Reshaping a minibinder against PurS

The target is PurS, a subunit of phosphoribosylformylglycinamidine synthase from the TACK group of archaea: MMFLVKAEVGLKRGHFDPEGDVVAKSLRDLGFSVGSVRVSKAYTIEVDARDAAEAKALAEEMCRKLLANPTKDDFMVEVLLIEGRTD

The starting design is a 90-residue minibinder: MEFDFDIFKKVEIEYSPKGKDGEFIFTDKKGREYEYVFAVSSDDITPEELKRLAAEEAVRAFRAILELRGPGVDEAVVEEFLEKVERALQ

Predicted starting complex, target first:
């Protein structure tokens, strides 16, 4: 059965985010009053699994093995299953 | 743990502070089930921060289902749901 999982990967708390810093400075140059900016990547993945718990576990494994660097990144995964959805 | 609420005849919660994950199962009055699961990798997250995150995720799932199946999102209803979730997560 195909599930749609969402994985968000970003830098751990306390790690400097150079891309976020550049974005924050650019936003201030455009006139916005902003503090810090943190950048993350969001992946939407179609996963073949038996149930939502397995889909979650597979997404976590994908993060550990490829999508996130465990030294510098954290991730969050989520799955929402609505009965009867096929596409 | 479980409770009824609004358009849902049952809301079930399985929350693991040690595992840093959770599962919410909403059953509406027509018997449709909606399952939401999440997991977080952070080693630095405190039990209080994780509980707050879990409650926020439950509210996000609740809003999404109401937008899809319900009459719309009423902030007073969402606030009451949050209170019930926070109580269940203690």
């Amino acid at each position: 059965m195909m599930f749609l999982v969402k994985a968000e990967v970003g830098l751990k708390r306390g790690h400097f985010d150079p891309e976020g810093d550049v974005v924050a400075k650019s936003l201030r140059d455009l006139g916005f009053s902003v503090g810090s900016v943190r950048v993350s990547k969001a992946y939407t993945i179609e996963v073949d699994a038996r149930d939502a718990a397995e889909a979650k576990a597979l997404a976590e494994e994908m993060c550990r093995k490829l999508l996130a660097n465990p030294t510098k990144d954290d991730f969050m995964v989520e799955v929402l299953l609505i009965e009867g959805r096929t596409d | 743990m479980e409770f009824d609420f609004d358009i849902f005849k049952k809301v079930e919660i399985e929350y693991s502070p040690k595992g840093k994950d959770g599962e919410f199962i909403f059953t509406d009055k027509k018997g449709r089930e909606y399952e939401y699961v999440f997991a977080v990798s952070s080693d630095d997250i405190t039990p209080e921060e994780l509980k707050r995150l879990a409650a926020e995720e439950a509210v996000r799932a609740f809003r999404a289902i109401l937008e899809l199946r319900g009459p719309g999102v009423d902030e007073a209803v969402v606030e009451e749901f949050l209170e019930k979730v926070e109580r269940a997560l203690q």

The site centers on a target strand running from Asp74 to Leu81, flanked by a loop that begins at Ile82 and a helix bearing Ala52, Lys56 and Glu60. The binder's fourth strand pairs with the target strand through backbone hydrogen bonds, and its helix reaches over alongside. However believable they look, all structures and binding effects here are computed, not measured. Each mutant is built on the best design so far, the incumbent, and compared with it.

The first mutant swaps the binder's tyrosine 36 to serine and serine 42 to arginine. Tyr36 hydrogen-bonds to the target's Glu78 and lies against it and Leu80, while Ser42 grazes the target's Asp74. With these swaps, predicted binding weakens, and the starting design stays. No reliable complex emerges. Losing the ring is a plausible cause, though the swaps aren't separated.

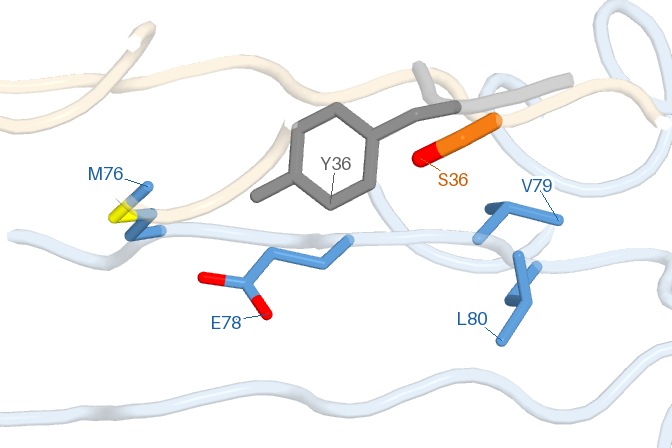
Tyrosine 36 to serine near the target's Glu78 and Leu80, with the old side chain gray, the new one orange and target residues blue. The close-ups each come from a single predicted structure, whose polar contacts are dashed; only those that persist from model to model count as bonds in the text.

Next come serine 42 to lysine, again beside the target's Asp74, and glutamate 49 to glutamine, where Glu49 forms a salt bridge with the target's Arg13. The prediction for this pair: a much worse binder. Its placement is too uncertain to read contacts from, but neutral glutamine cannot make that salt bridge, which may matter.

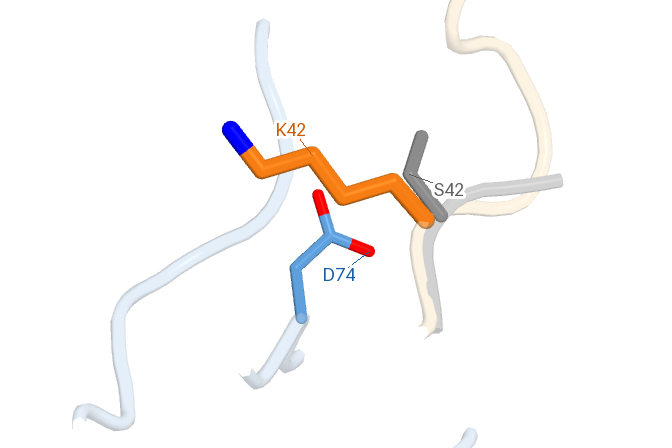
Serine 42 to lysine beside the target's Asp74.

Another mutant takes glutamate 49 to tyrosine and glutamate 57 to tryptophan. Glu49 pairs with the target's Arg13, and Glu57 rests on the target's Met76, near the like-charged Glu78. Put simply, the swaps are expected to make this binder stick far less tightly. Again there is no trustworthy pose. Both position 49 mutants give up the acid, though tryptophan's bulk could also be responsible.

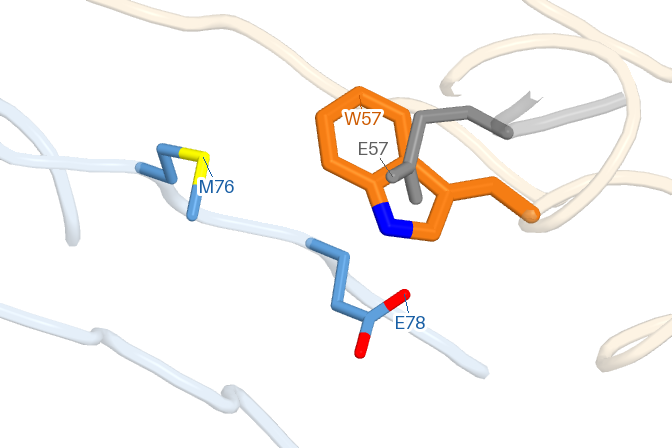
Glutamate 57 to tryptophan by the target's Met76 and Glu78.

Now arginine 32 goes to lysine and valine 37 to alanine. Arg32 brushes the target's Glu83, while Val37 touches the target's Ala52, Lys56 and Val79. By the calculation, this probably improves binding a great deal, and the mutant becomes the incumbent. Lys32 only skims the target's Thr86. Ala37 keeps the contact with Lys56 and the backbone bond to Val79. The binder's Glu35 gains a hydrogen bond to the target's Ala52 backbone, although contacts with the target's Ile82 disappear. A smaller residue at 37 may let the strand settle better, but neither swap is tested alone.

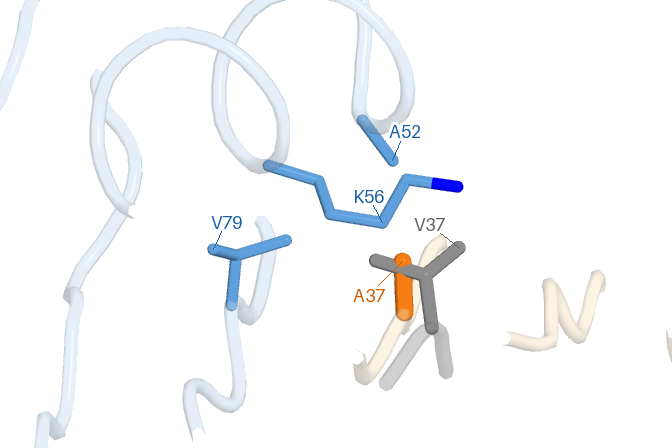
Valine 37 to alanine among the target's Ala52, Lys56 and Val79.

Tyrosine 34 to tryptophan changes a binder residue that now has no lasting hold on the target. Computed against the incumbent, the outcome is positive for binding, and the swap is kept. Trp34 lies against the target's Gly84, and the binder's Leu68 regains the target's Ile82. Glycine leaves its backbone exposed, which likely suits a broad, flat ring.

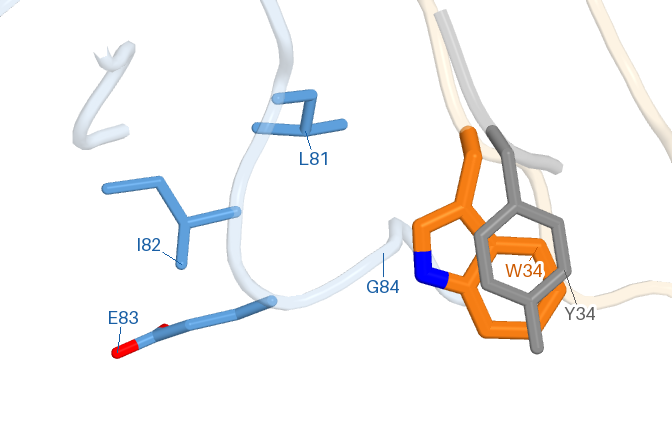
Tyrosine 34 to tryptophan by the target's Ile82 and Gly84.

The next swaps are glutamate 23 to aspartate and glutamate 33 to leucine. Glu23 touches the target's Ala53 and hydrogen-bonds to its backbone, and Glu33 pairs backbone to backbone with the target's Arg85. With both in place, modelled binding weakens sharply. Asp23 trades Ala53 for a salt bridge to the target's Lys56, and Leu33 adds contact with the target's Arg85 and Asp87. Meanwhile, the binder's Glu35 and Leu68 lose their packing on the target's Leu81 and Ile82, respectively, perhaps outweighing the gains.

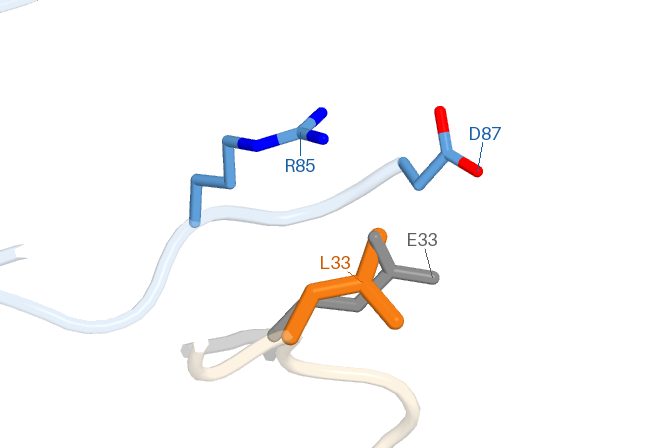
Glutamate 33 to leucine near the target's Arg85 and Asp87.

Back on the central stretch, alanine 37 goes to phenylalanine and phenylalanine 38 to tyrosine. Ala37 sits against the target's Lys56, and Phe38 against the target's Met76. The forecast: a far worse binder. Phe37 reaches the target's Ala52 and Ala53, and Tyr38 its Glu78, but the binder's Glu35 loses its bond to Ala52 and Ala39 leaves the target's Glu60. A ring at 37 may wedge the strand away from the target's helix.

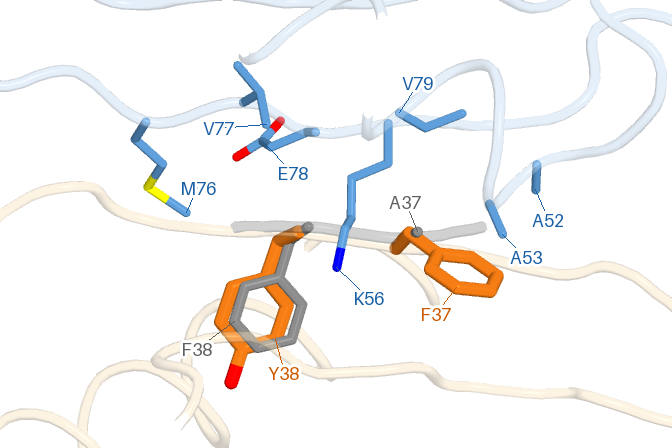
Alanine 37 to phenylalanine and phenylalanine 38 to tyrosine, with the target's Ala52, Lys56, Met76 and Glu78.

Serine 41 to glutamate comes with leucine 68 to valine. Ser41 hydrogen-bonds to the target's Asp74 and the backbone of Phe75, and Leu68 covers the target's Leu80 and Ile82. In plain terms, the model has this mutant sticking much less tightly. Glu41 finds a salt bridge with the target's Arg64 but gives up serine's side-chain bonds, while the shorter Val68 falls out of contact. Either loss could account for the result.

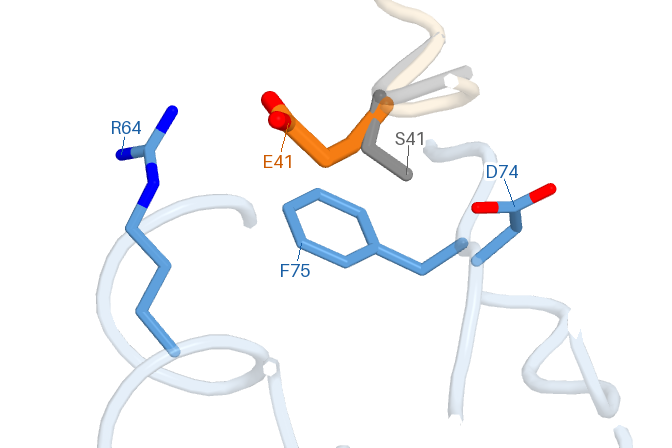
Serine 41 to glutamate near the target's Arg64, Asp74 and Phe75.

Another pair is alanine 39 to tyrosine and serine 41 to tyrosine. Ala39 nestles against the target's Lys56 and Glu60, while Ser41 bonds to its Asp74 and Phe75. The modelling suggests this probably impairs binding severely. Tyr41 hydrogen-bonds to Lys56 and Glu60 instead of Asp74, and Tyr39 loses Glu60. The binder's Asp21 and Glu35 also lose salt bridges to the target's Lys56 and Arg85. The rings seem to win their contacts at the expense of existing ones.

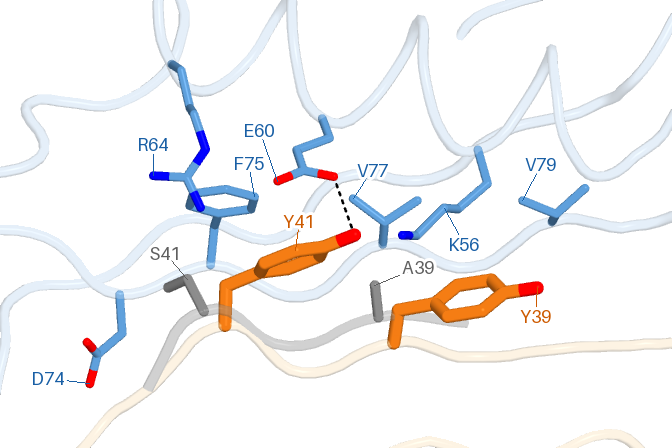
Serine 41 and alanine 39, each to tyrosine, near the target's Lys56, Glu60, Phe75 and Val77.

Phenylalanine 38 to aspartate is paired with serine 42 to arginine. Phe38 leans on the target's Met76, and Ser42 lies at the edge of its Asp74. Against the incumbent, the computed outcome is strongly negative for binding. The mutant finds no dependable position. Aspartate would replace an oily ring with a negative charge near the target's Glu78, a likely poor match.

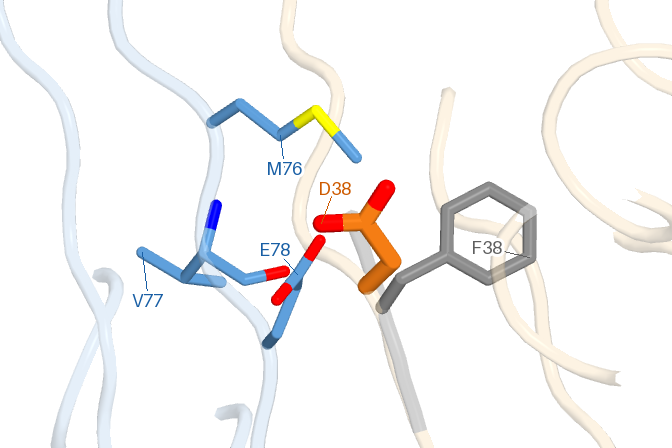
Phenylalanine 38 to aspartate, laid onto the earlier design's pose, by the target's Met76 and Glu78.

Aspartate 44 to glutamate lengthens a binder loop residue that just reaches the target's Arg13. With this swap, predicted binding holds steady, and the incumbent stays. Glu44 is equally marginal, so the extra length apparently buys nothing.

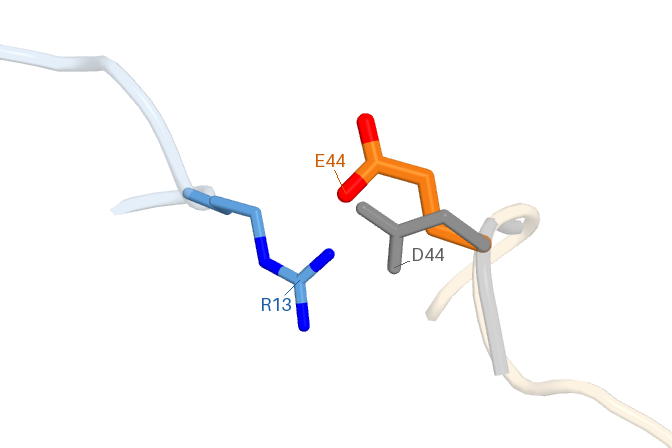
Aspartate 44 to glutamate near the target's Arg13.

Next are glutamate 35 to leucine and valine 40 to asparagine. Glu35 hydrogen-bonds to the target's Ala52 backbone, touches its Leu81 and forms a salt bridge with its Arg85, while Val40 rests on the target's Met76. The expected result: a much worse binder. Leu35 touches the target's Phe3 and Leu81 but can make neither polar link. Asn40 still meets Met76, with a more polar side chain. Both changes could hurt.

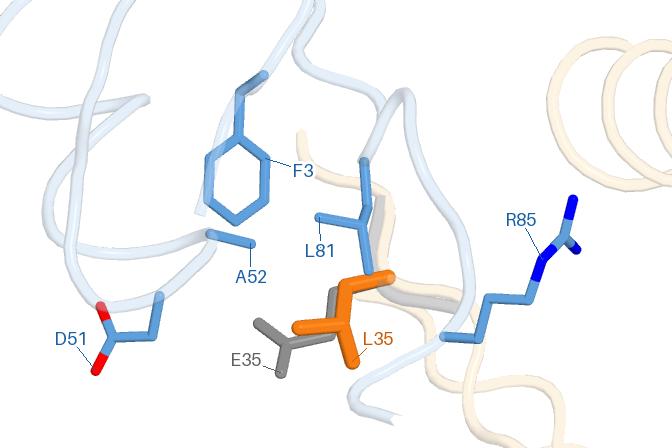
Glutamate 35 to leucine among the target's Phe3, Ala52, Leu81 and Arg85.

Then alanine 37 goes to histidine and glutamate 57 to phenylalanine. Ala37 meets the target's Lys56, and Glu57 lies across its Met76 and Glu78. Put simply, the pair is predicted to loosen the binder's grip greatly. His37 touches the target's Ala52 instead of Lys56, and Phe57 keeps only Glu78. As with phenylalanine at 37, the binder's Glu35 loses its bond to Ala52, suggesting crowding, although the ring at 57 may contribute.

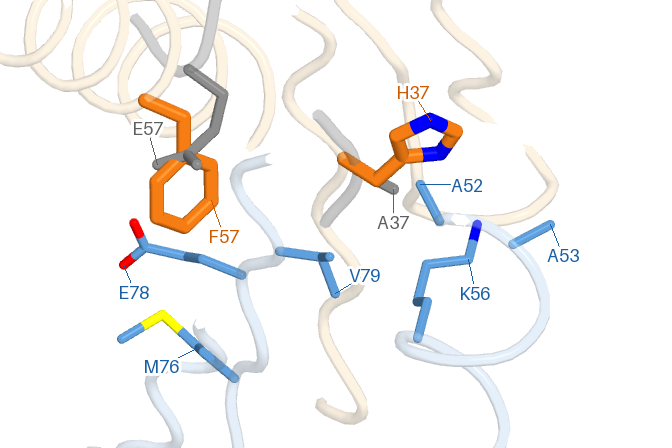
Alanine 37 to histidine and glutamate 57 to phenylalanine, with the target's Ala52, Lys56, Met76 and Glu78.

Serine 42 to arginine now accompanies arginine 60 to lysine. Ser42 grazes the target's Asp74, and the binder's Arg60 forms a salt bridge with the target's Glu78. Going by the model, this probably improves binding, and both swaps carry forward. Lys60 keeps the bridge, though the binder's Tyr36 loses its hydrogen bond to Glu78. Arg42 settles against Asp74, despite the target's positive Arg13 nearby. Credit can't be divided, but the earlier Arg42 mutants may have suffered mainly from losing the rings at 36 and 38.

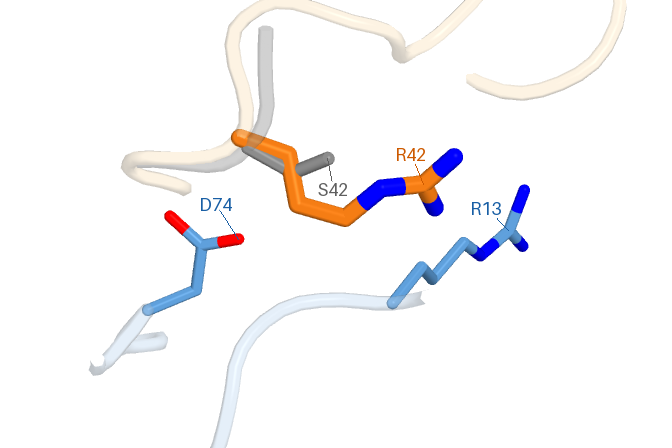
Serine 42 to arginine near the target's Arg13 and Asp74.

Glutamate 33 to leucine is now tried alone, where Glu33 makes only its backbone pairing with the target's Arg85. The computed comparison comes out flat for binding, so the swap isn't kept. Leu33 retains the pairing and also leans on Arg85. This hints that aspartate at 23 drove the earlier drop, though the incumbent has since changed.

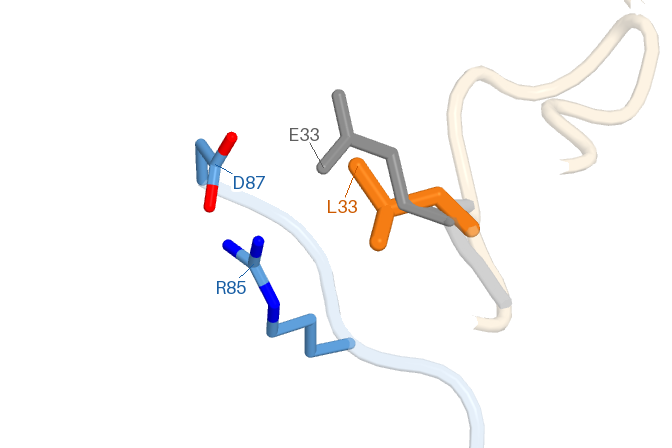
Glutamate 33 to leucine beside the target's Arg85 and Asp87.

The next mutant combines glutamate 23 to glycine with leucine 68 to tyrosine. Glu23 now touches the target's Ala53 and forms a salt bridge with its Lys56, while Leu68 covers the target's Leu80 and Ile82. With these swaps, predicted binding falls steeply. Gly23 drops out of the interface, and Tyr68 only brushes the target's Ile82 and Glu83. Like valine, tyrosine seems to fit this oily patch less well than leucine, but glycine might also loosen the binder's third strand.

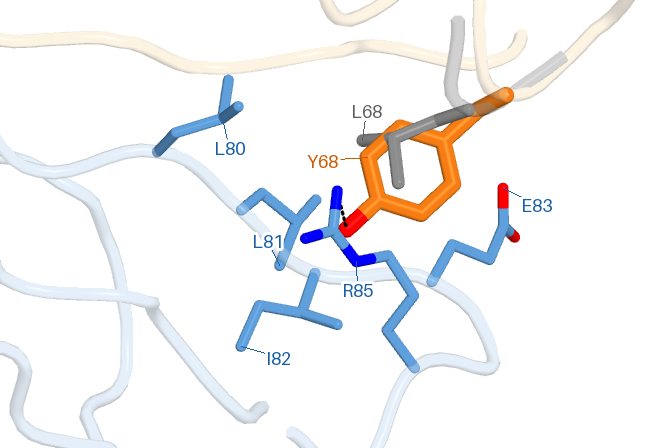
Leucine 68 to tyrosine near the target's Leu80, Ile82 and Glu83.

Aspartate 21 to serine comes with glutamate 33 to isoleucine. Asp21 forms a salt bridge with the target's Lys56, and Glu33 pairs with its Arg85 backbone. The modelled verdict: a better binder, and the new incumbent. Ser21 holds Lys56 with a hydrogen bond, Ile33 lies against the target's Arg85 and Asp87, and the binder's Tyr36 recovers its bond to the target's Glu78. Isoleucine's branched shape suits strands, which could explain an edge over leucine, but the gain may equally come from serine.

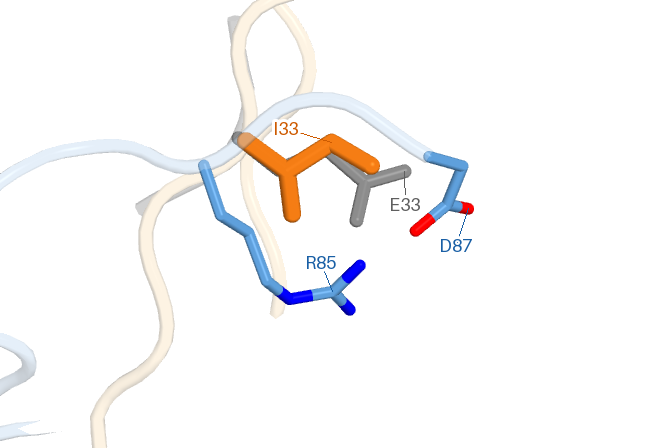
Glutamate 33 to isoleucine by the target's Arg85 and Asp87.

Valine 40 to isoleucine and leucine 53 to isoleucine alter binder residues that both rest on the target's Met76. In short, this mutant is expected to stick just as before, and the incumbent stays. Ile40 keeps the contact, Ile53 mostly withdraws, and the binder's Tyr36 again loses its bond to the target's Glu78. Met76 appears to tolerate some reshuffling of hydrophobic neighbors.

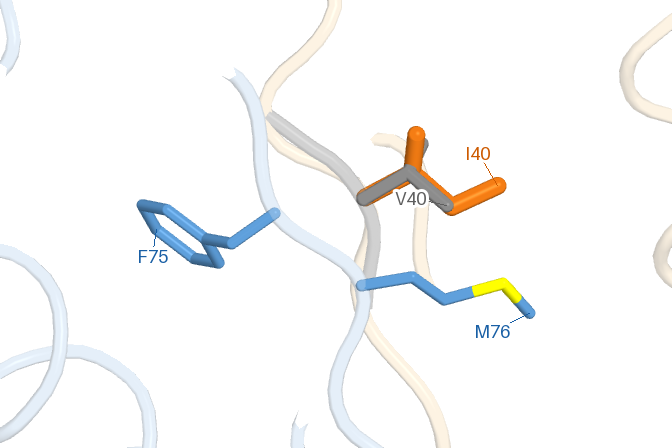
Valine 40 to isoleucine near the target's Phe75 and Met76.

Glutamate 23 to lysine is paired with glycine 31 to arginine. Glu23 contacts the target's Ala53 and Lys56, and Gly31 skirts its Arg85 and Thr86. As modelled, this probably makes no difference to binding, and neither swap is adopted. Lys23 shifts to the target's Ala52, while Arg31 stays peripheral. The salt bridge from position 23 therefore looks dispensable, and the contacts don't explain why lysine is tolerated when the aspartate mutant fares so poorly.

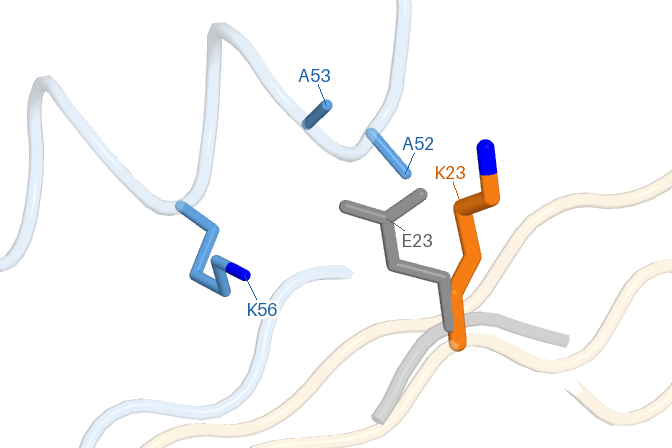
Glutamate 23 to lysine near the target's Ala52, Ala53 and Lys56.

The best design overall carries Ser21, Lys32, Ile33, Trp34, Ala37, Arg42 and Lys60. Its interface is modelled with confidence, and it is predicted to bind far better than the start: MEFDFDIFKKVEIEYSPKGKSGEFIFTDKKGKIWEYAFAVSRDDITPEELKRLAAEEAVKAFRAILELRGPGVDEAVVEEFLEKVERALQ

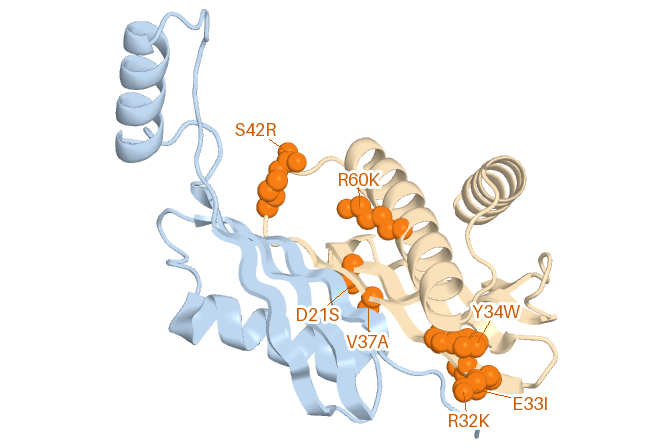
The final complex, with the target pale blue, the binder pale orange and side chains that differ from the start as orange spheres.

The predictions favor a binder strand that pairs along the target from Phe75 to Arg85, with small residues facing the target's helix: alanine at binder positions 37 and 39, and serine at 41 to bond with the target's Asp74 and Phe75. They favor glutamate at 35 for the target's Ala52 backbone and Arg85, tyrosine at 36 over its Glu78 and Leu80, and tryptophan at 34 against its Gly84, the one gain traced to a single swap. Hydrophobic residues at binder positions 38, 40 and 53 suit the area around the target's Met76, and leucine at 68 suits its Leu80. Around the rim, the favored design offers serine at 21 to the target's Lys56, isoleucine at 33 to Arg85, arginine at 42 to Asp74 and lysine at 60 to Glu78.

The predictions argue against rings at binder positions 37, 39, 41 and 57, against stripping the rings from 36 and 38, and against removing the acids at 35 and 49. These warnings rest on paired swaps, so each is tentative. Throughout, new contacts seem to count for little when they displace the ones already seating the strand.